Fitting an antibody to a surface rich in arginine

How does a protein grip a surface where arginines and lysines lie among aromatic rings? The charged groups need partners to replace the water they lose, while the rings need something that fits their shape. That is the problem posed by our target, a DUF6883 domain-containing protein from Alphaproteobacteria. Every structure and binding verdict here comes from computation, not experiment.

The target sequence: MATLPNGGRALVEPEKLTGYILNLAHRTGRNKARVFLAALGLSTANANVLGNALSMAAQDSEAILGRTDAFGAHYAVEFVLENEGKRALVRSLWTIRTGEDFPRLVSAFVKDRSDG

The starting antibody Fv: VH: EVQLQQSGPELVKPGASVKISCKASGYTFTDYWMNWVKQSPEKSLEWIGEMDPYDSDTTYNQNFKAKATLTVDQSSSTAYMQLKSLTSEDSAVYYCAREFMDEFIDELTVMGVWGTGTTVTVSS VL: DIQMTQSPASLSASVGATVTITCRTSENVKYNLAWYQQRQGKSPQLLVYAATVLKDGVPSRFSGSGSGTQYSLKINSLQSEDVARYYCQHGLRTPYTFGGGTQLEIK

Predicted starting complex, target first:
């Protein structure tokens, strides 16, 4: 099982969570935010729950290299998150930017099995 | 596969209105912004506007705000664009286009899947 | 509005040649730059997004480059099926705008 390179130094910026992933007003993030709220009861008000889960997954869960391009090396980490009696599979997306040596959270969303 | 099937060609008189449909399939309609684009006979492309089908949140290009009205029908996964007060300058091919989302690179506005196109011809 | 200046307006080259189409923007669009191919009678298709990332299924002879206000689409080993009109587009903020297009022909 390969984990995220330097996952112990993974960066989960709070502004990525509250300003994008859980932000119902964000133009491109609103769709993710709606599903997080419905499936897991997660919102900007309890963003730390998602942030803590992401940080743990970055260290402990299997990471799959997606592609490497001019922006860096991109990885996916999937994990089950449970909150308030609800549970869902979360897919988190990480980049080790060109010129850096640690992963940064780019995005996360609740994975729908029908999306294949 | 993701497909956007548009309604057929329209031949109309000046001053009339047309309503173009764009039927989406192969994805969750309310998960992605829908765009509309005009292609002139000279082949220039102009962005008309975008709509989030979930709540009908809409942004128009100012040049089209008096010309175009974007709507959706969620139950049929169909986006519509109505063009009013048509003139010969509105003769063009009109496309709907779904936003592309890269899994690893966020905050892009890119049109990943284009509809089949609807030719509107305004004749005198 | 962000102006997109695309050049050349038309281009003719032999099969096997390497061609470059450029797109200059009136302000820094960062990585929010896409390239589209439109074959005669067809809808546009996305080739490159984020300035440099090739859409899945697009032949590797296509590549995008650039940053800031200057971007390029390069086609190596030109093929007859590459005859098309090519557009750049920025997505930084509304209104999104397109370059004027480049018509590519085989001589």

Numbering runs sequentially along each chain. At the outset, acidic heavy-chain residues pair with target Arg27, Arg30, Arg34, Arg67 and Arg91, while both chains touch target Phe71. This design is our first lead.

Does histidine in place of heavy-chain Ile105, with isoleucine in place of light-chain Val53, make binding worse? No, it is predicted to be better. In CDR-H3, histidine keeps the contact with target Phe71 and adds a hydrogen bond to Asp69, which isoleucine cannot make. In CDR-L2, Ile53 meets target Asp69 and Phe71, where valine met Arg67. Heavy-chain Asp106 and Glu107 gain salt bridges to target Lys32 and Lys16, although heavy-chain Asp55 loses Arg34. Both mutations are kept, with the credit unassigned.

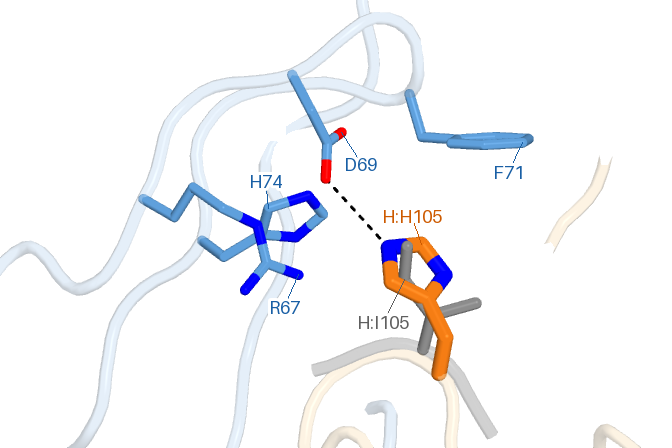
Histidine in place of heavy-chain Ile105 near target Asp69 and Phe71, with the old side chain gray, the new one orange and target residues blue. Here and below, any dashes link polar atoms that lie close in one sampled model; the discussion ignores those that don't recur across predictions.

Could aspartate in place of heavy-chain Glu99 and leucine in place of heavy-chain Glu107, both in CDR-H3, tighten the hold? Yes, the modelled hold is tighter. In the current lead, Glu99 only grazes target Thr28, whereas the shorter aspartate pairs with Arg27. Leucine gives up the bridge to target Lys16 but still rests against Tyr20. Both mutations carry forward.

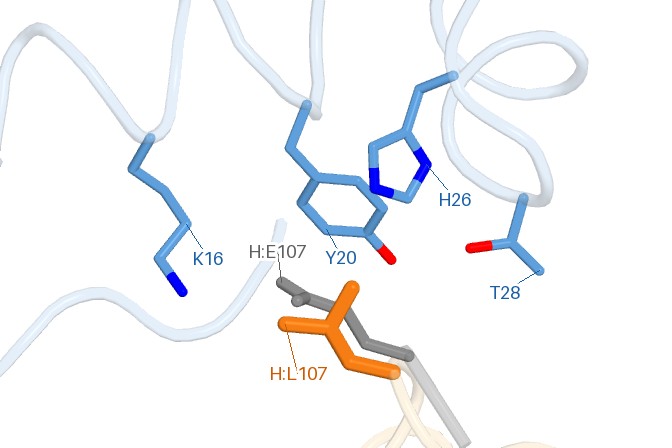
Leucine in place of heavy-chain Glu107, beside target Lys16 and Tyr20.

Could glutamate in place of heavy-chain Asp57, with aspartate in place of light-chain Thr52, boost affinity? No, predicted affinity falls sharply. In CDR-H2, glutamate keeps the bridge to target Arg30 and also leans against it. Light-chain position 52 skims target Ala70 and Phe71 as before. The contacts do not explain the loss, though a charge may be unwelcome beside those nonpolar residues.

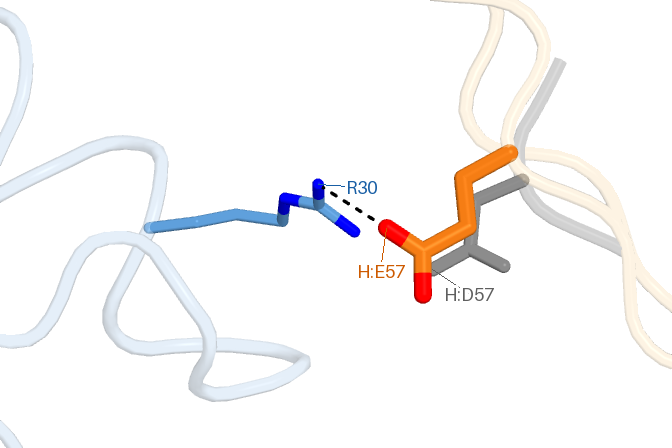
Glutamate in place of heavy-chain Asp57, with target Arg30.

Is a mutant with leucine in place of heavy-chain Asp52 and proline in place of heavy-chain Asp102 a worse binder? Yes, it is predicted to be far worse. The aspartates paired with target Arg30 and Arg67, respectively. Neither replacement carries a charge, and proline may also distort CDR-H3. The mutant cannot be placed reliably on the target, so its contacts are unknown.

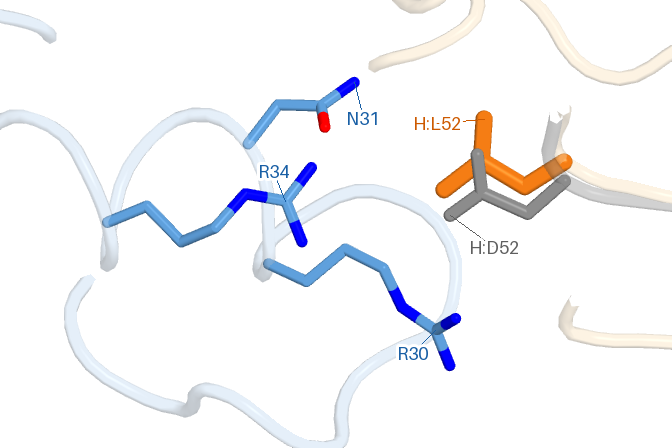
Leucine in place of heavy-chain Asp52, laid onto the earlier design's pose near target Arg30 and Arg34.

Could tryptophans in place of heavy-chain Asp102 and Asp106 give a tighter hold? No, the computed hold is far looser, and again no dependable binding pose emerges. Asp102 paired with target Arg67, while Asp106 paired with Lys32 and hydrogen-bonded to Tyr20 and Ser107. Bulky, neutral rings are probably poor substitutes in such a polar network.

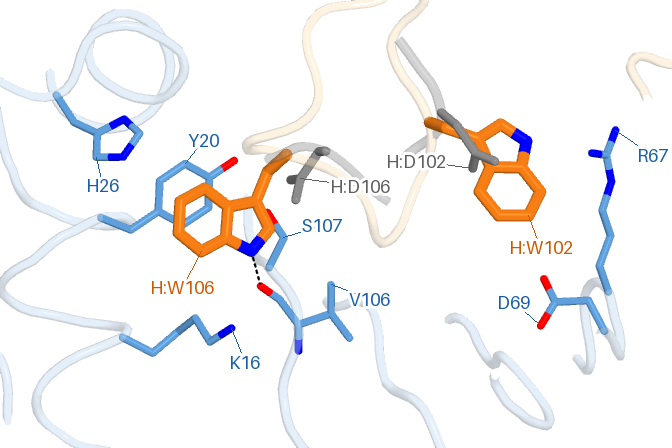
Tryptophans in place of heavy-chain Asp102 and Asp106, with target Tyr20, Arg67 and Ser107.

Could tyrosine in place of heavy-chain Glu103, with phenylalanine in place of light-chain Tyr96, strengthen binding? No, it is expected to weaken binding greatly. In CDR-H3, the new ring lies against target Lys32, Leu93 and Phe109, but the bridge to Arg91 is gone, as is the bond from heavy-chain Asp106 to target Ser107. In CDR-L3, position 96 loses its faint contact with target Arg27. Extra ring contacts apparently cannot repay these losses.

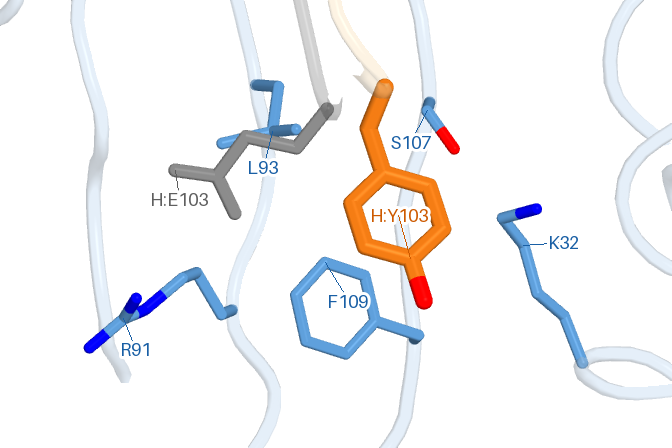
Tyrosine in place of heavy-chain Glu103, among target Lys32, Arg91, Leu93 and Phe109.

Do glutamate in place of heavy-chain Leu107 and alanine in place of light-chain Thr52 leave binding worse? No, the prediction is comparable, and the current lead stays. Glutamate recovers the bridge to target Lys16 and still touches Tyr20, while alanine only brushes Ala70. That bridge seems optional, which hints that Asp99 supplied the earlier gain, although the alanine clouds the comparison.

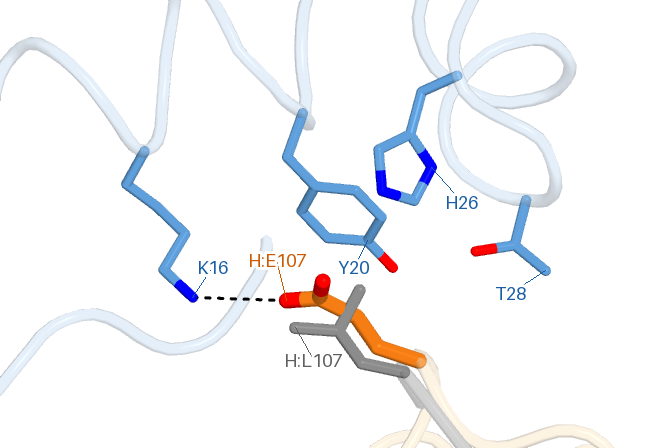
Glutamate in place of heavy-chain Leu107, beside target Lys16 and Tyr20.

Could alanine in place of heavy-chain Thr30, with aspartate in place of light-chain Tyr49, firm up the grip? No, the modelled grip is much looser. Position 30, in CDR-H1, hardly reaches target Asn31 either way. The framework tyrosine grazed target Arg67, and aspartate finds no lasting partner. Heavy-chain Asp55 switches from target Arg30 to Arg34, and heavy-chain Asp106 loses target Ser107. Perhaps the tyrosine supports nearby loops, but the contacts leave the cause unclear.

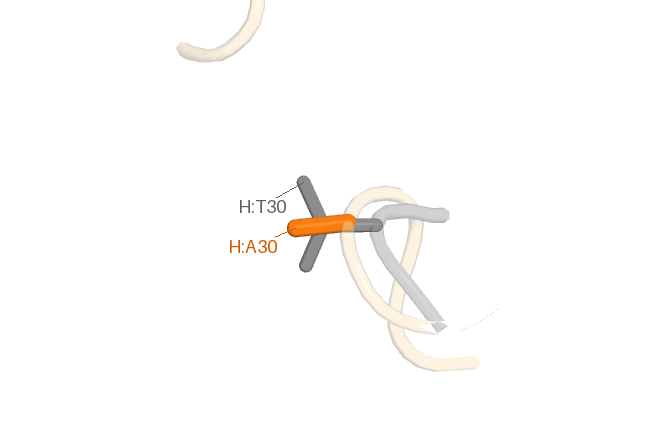
Alanine in place of heavy-chain Thr30, with no target residue close enough to draw.

Could glutamate in place of heavy-chain Asp52 and proline in place of light-chain Ala50 raise affinity? No, predicted affinity drops steeply. Glutamate bridges target Arg34 as well as Arg30, and proline still meets Phe71. Yet CDR-H3 suffers: heavy-chain Phe104 loses target Gly66, and heavy-chain His105 loses its bond to target Asp69. Either mutation may shift how the antibody sits, outweighing the added bridge.

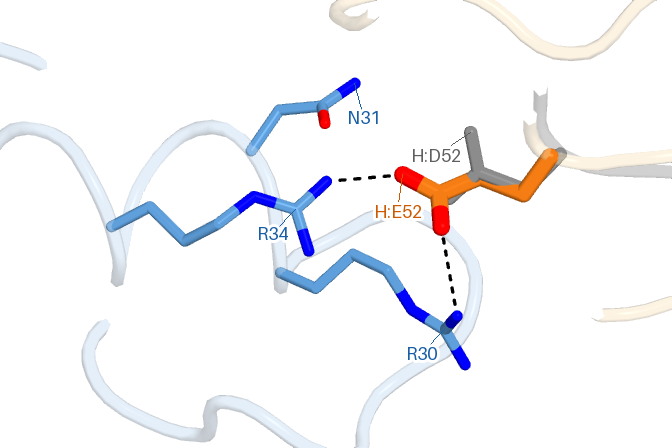
Glutamate in place of heavy-chain Asp52, near target Arg30 and Arg34.

Is binding worse with tryptophan in place of heavy-chain Tyr54 and phenylalanine in place of light-chain Tyr31? No, it computes as about the same, so neither is adopted. The CDR-H2 ring still lies against target Arg34, and the CDR-L1 ring against Phe71. These positions seem to use the aromatic surface rather than the hydroxyl.

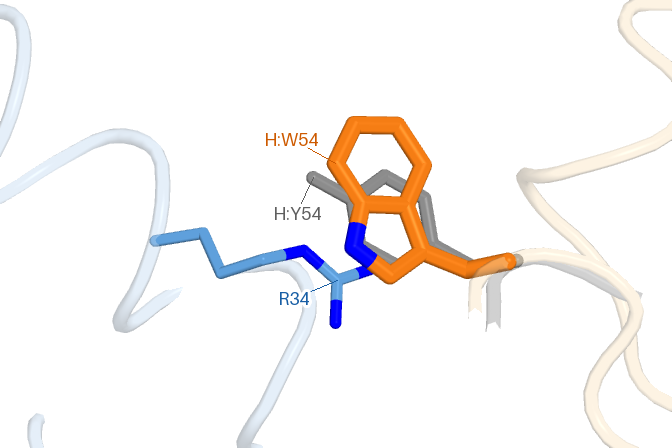
Tryptophan in place of heavy-chain Tyr54, with target Arg34.

Could histidine in place of heavy-chain Phe104 and threonine in place of heavy-chain Asp106 tighten the hold? No, the predicted hold is far looser. Phenylalanine nestles among target Gly66, His74, Tyr75 and Leu93, while the smaller, more polar histidine reaches only His74 and Leu93. Threonine trades the network with target Tyr20, Lys32 and Ser107 for a backbone hydrogen bond with Thr28. Heavy-chain His105 also loses its bond to target Asp69. Both mutations plausibly unseat the loop.

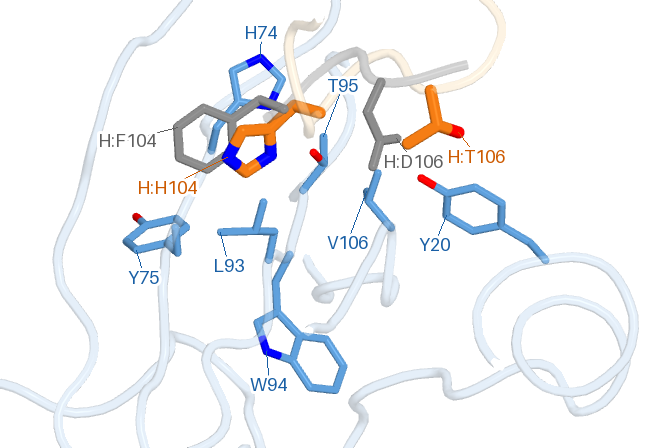
Histidine in place of heavy-chain Phe104 and threonine in place of Asp106, near target Tyr20, His74, Tyr75 and Leu93.

Could tyrosine in place of heavy-chain Asp99, with aspartate in place of light-chain Tyr31, boost binding? No, it is expected to reduce binding. The salt bridge to target Arg27 becomes a hydrogen bond, and light-chain position 31 now scarcely reaches target Phe71. A lost charge pair or a lost ring could each be responsible.

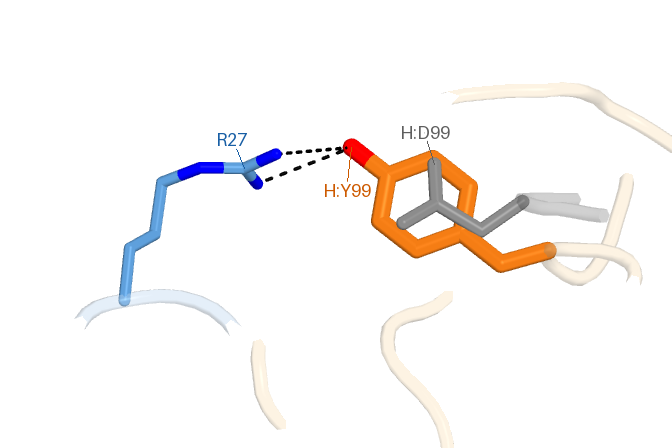
Tyrosine in place of heavy-chain Asp99, with target Arg27.

Does isoleucine in place of heavy-chain Thr109, with valine in place of light-chain Thr52, make a worse binder? No, it is predicted to make a better one. Both threonines made only glancing contact. Now isoleucine, in CDR-H3, presses against target Arg27, and valine settles against Phe71. Nonpolar side chains probably suit both the ring and the arginine's hydrocarbon stem. This mutant becomes the current lead.

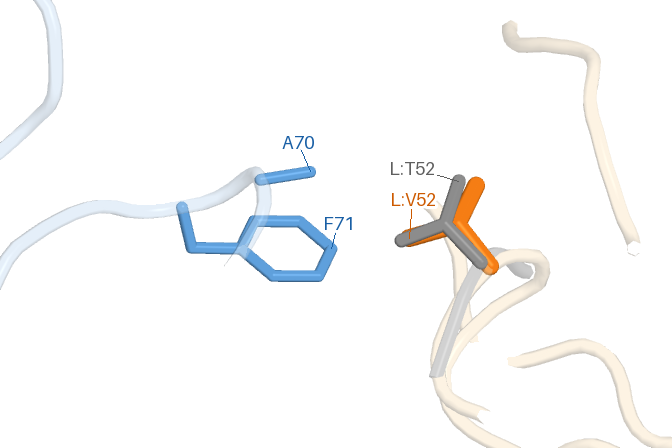
Valine in place of light-chain Thr52, beside target Ala70 and Phe71.

Could leucine in place of heavy-chain Thr30 and methionine in place of heavy-chain Glu103 give a tighter hold? No, the modelled hold is looser. Leucine, like threonine, just skims target Asn31. Methionine keeps the contact with target Leu93 but, like the earlier tyrosine, cannot pair with Arg91. That shared loss suggests the charge matters, although neither substitution is tested alone.

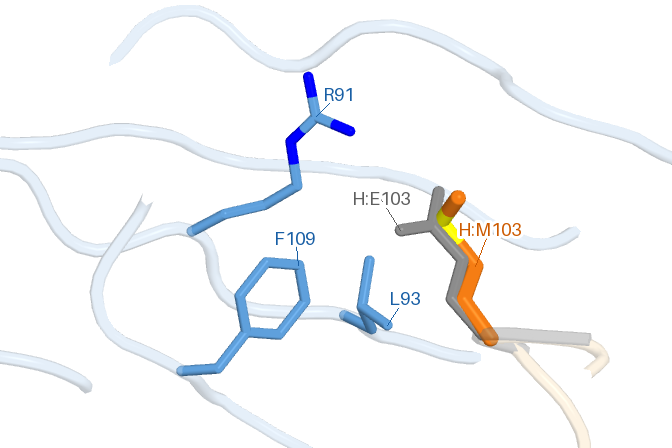
Methionine in place of heavy-chain Glu103, near target Arg91 and Leu93.

The best design overall carries heavy-chain Asp99, His105, Leu107 and Ile109, with light-chain Val52 and Ile53. Its interface is modelled with confidence, and it is predicted to bind far better than the start.

The final sequence: VH: EVQLQQSGPELVKPGASVKISCKASGYTFTDYWMNWVKQSPEKSLEWIGEMDPYDSDTTYNQNFKAKATLTVDQSSSTAYMQLKSLTSEDSAVYYCARDFMDEFHDLLIVMGVWGTGTTVTVSS VL: DIQMTQSPASLSASVGATVTITCRTSENVKYNLAWYQQRQGKSPQLLVYAAVILKDGVPSRFSGSGSGTQYSLKINSLQSEDVARYYCQHGLRTPYTFGGGTQLEIK

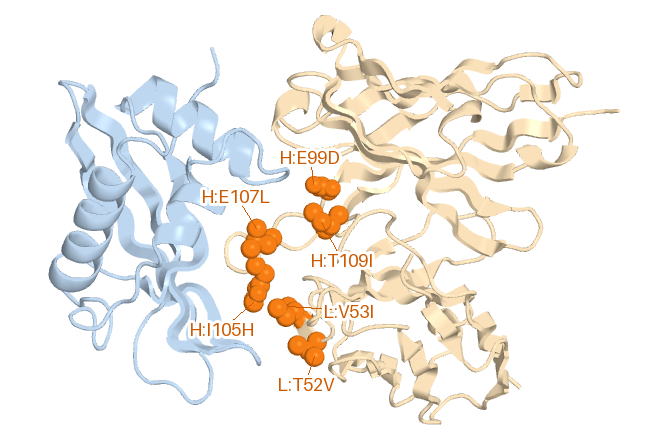
The final complex, with the target pale blue, the antibody pale orange and side chains that differ from the start as orange spheres.

So what does this target want? The predictions favor well-placed heavy-chain acids: Glu50 and Asp99 for target Arg27; Asp52, Asp55 and Asp57 around Arg30 and Arg34; Asp102 for Arg67; Glu103 for Arg91; and Asp106 for Lys32, Tyr20 and Ser107. Among these belong heavy-chain Phe104 against target His74, Tyr75 and Leu93, and heavy-chain His105 bonded to target Asp69.

They also favor nonpolar cover. Target Phe71 takes an aromatic at light-chain 31 and aliphatic residues at light-chain 50, 52 and 53. Heavy-chain Trp33 and Ile109 lie against target Arg27, and a ring at heavy-chain 54 lies against Arg34.

Because mutations come in pairs, individual blame is uncertain. Still, the predictions argue against neutralizing those acids, lengthening heavy-chain Asp52 or Asp57, shrinking heavy-chain Phe104, or putting aspartate or proline on the light-chain face around target Phe71.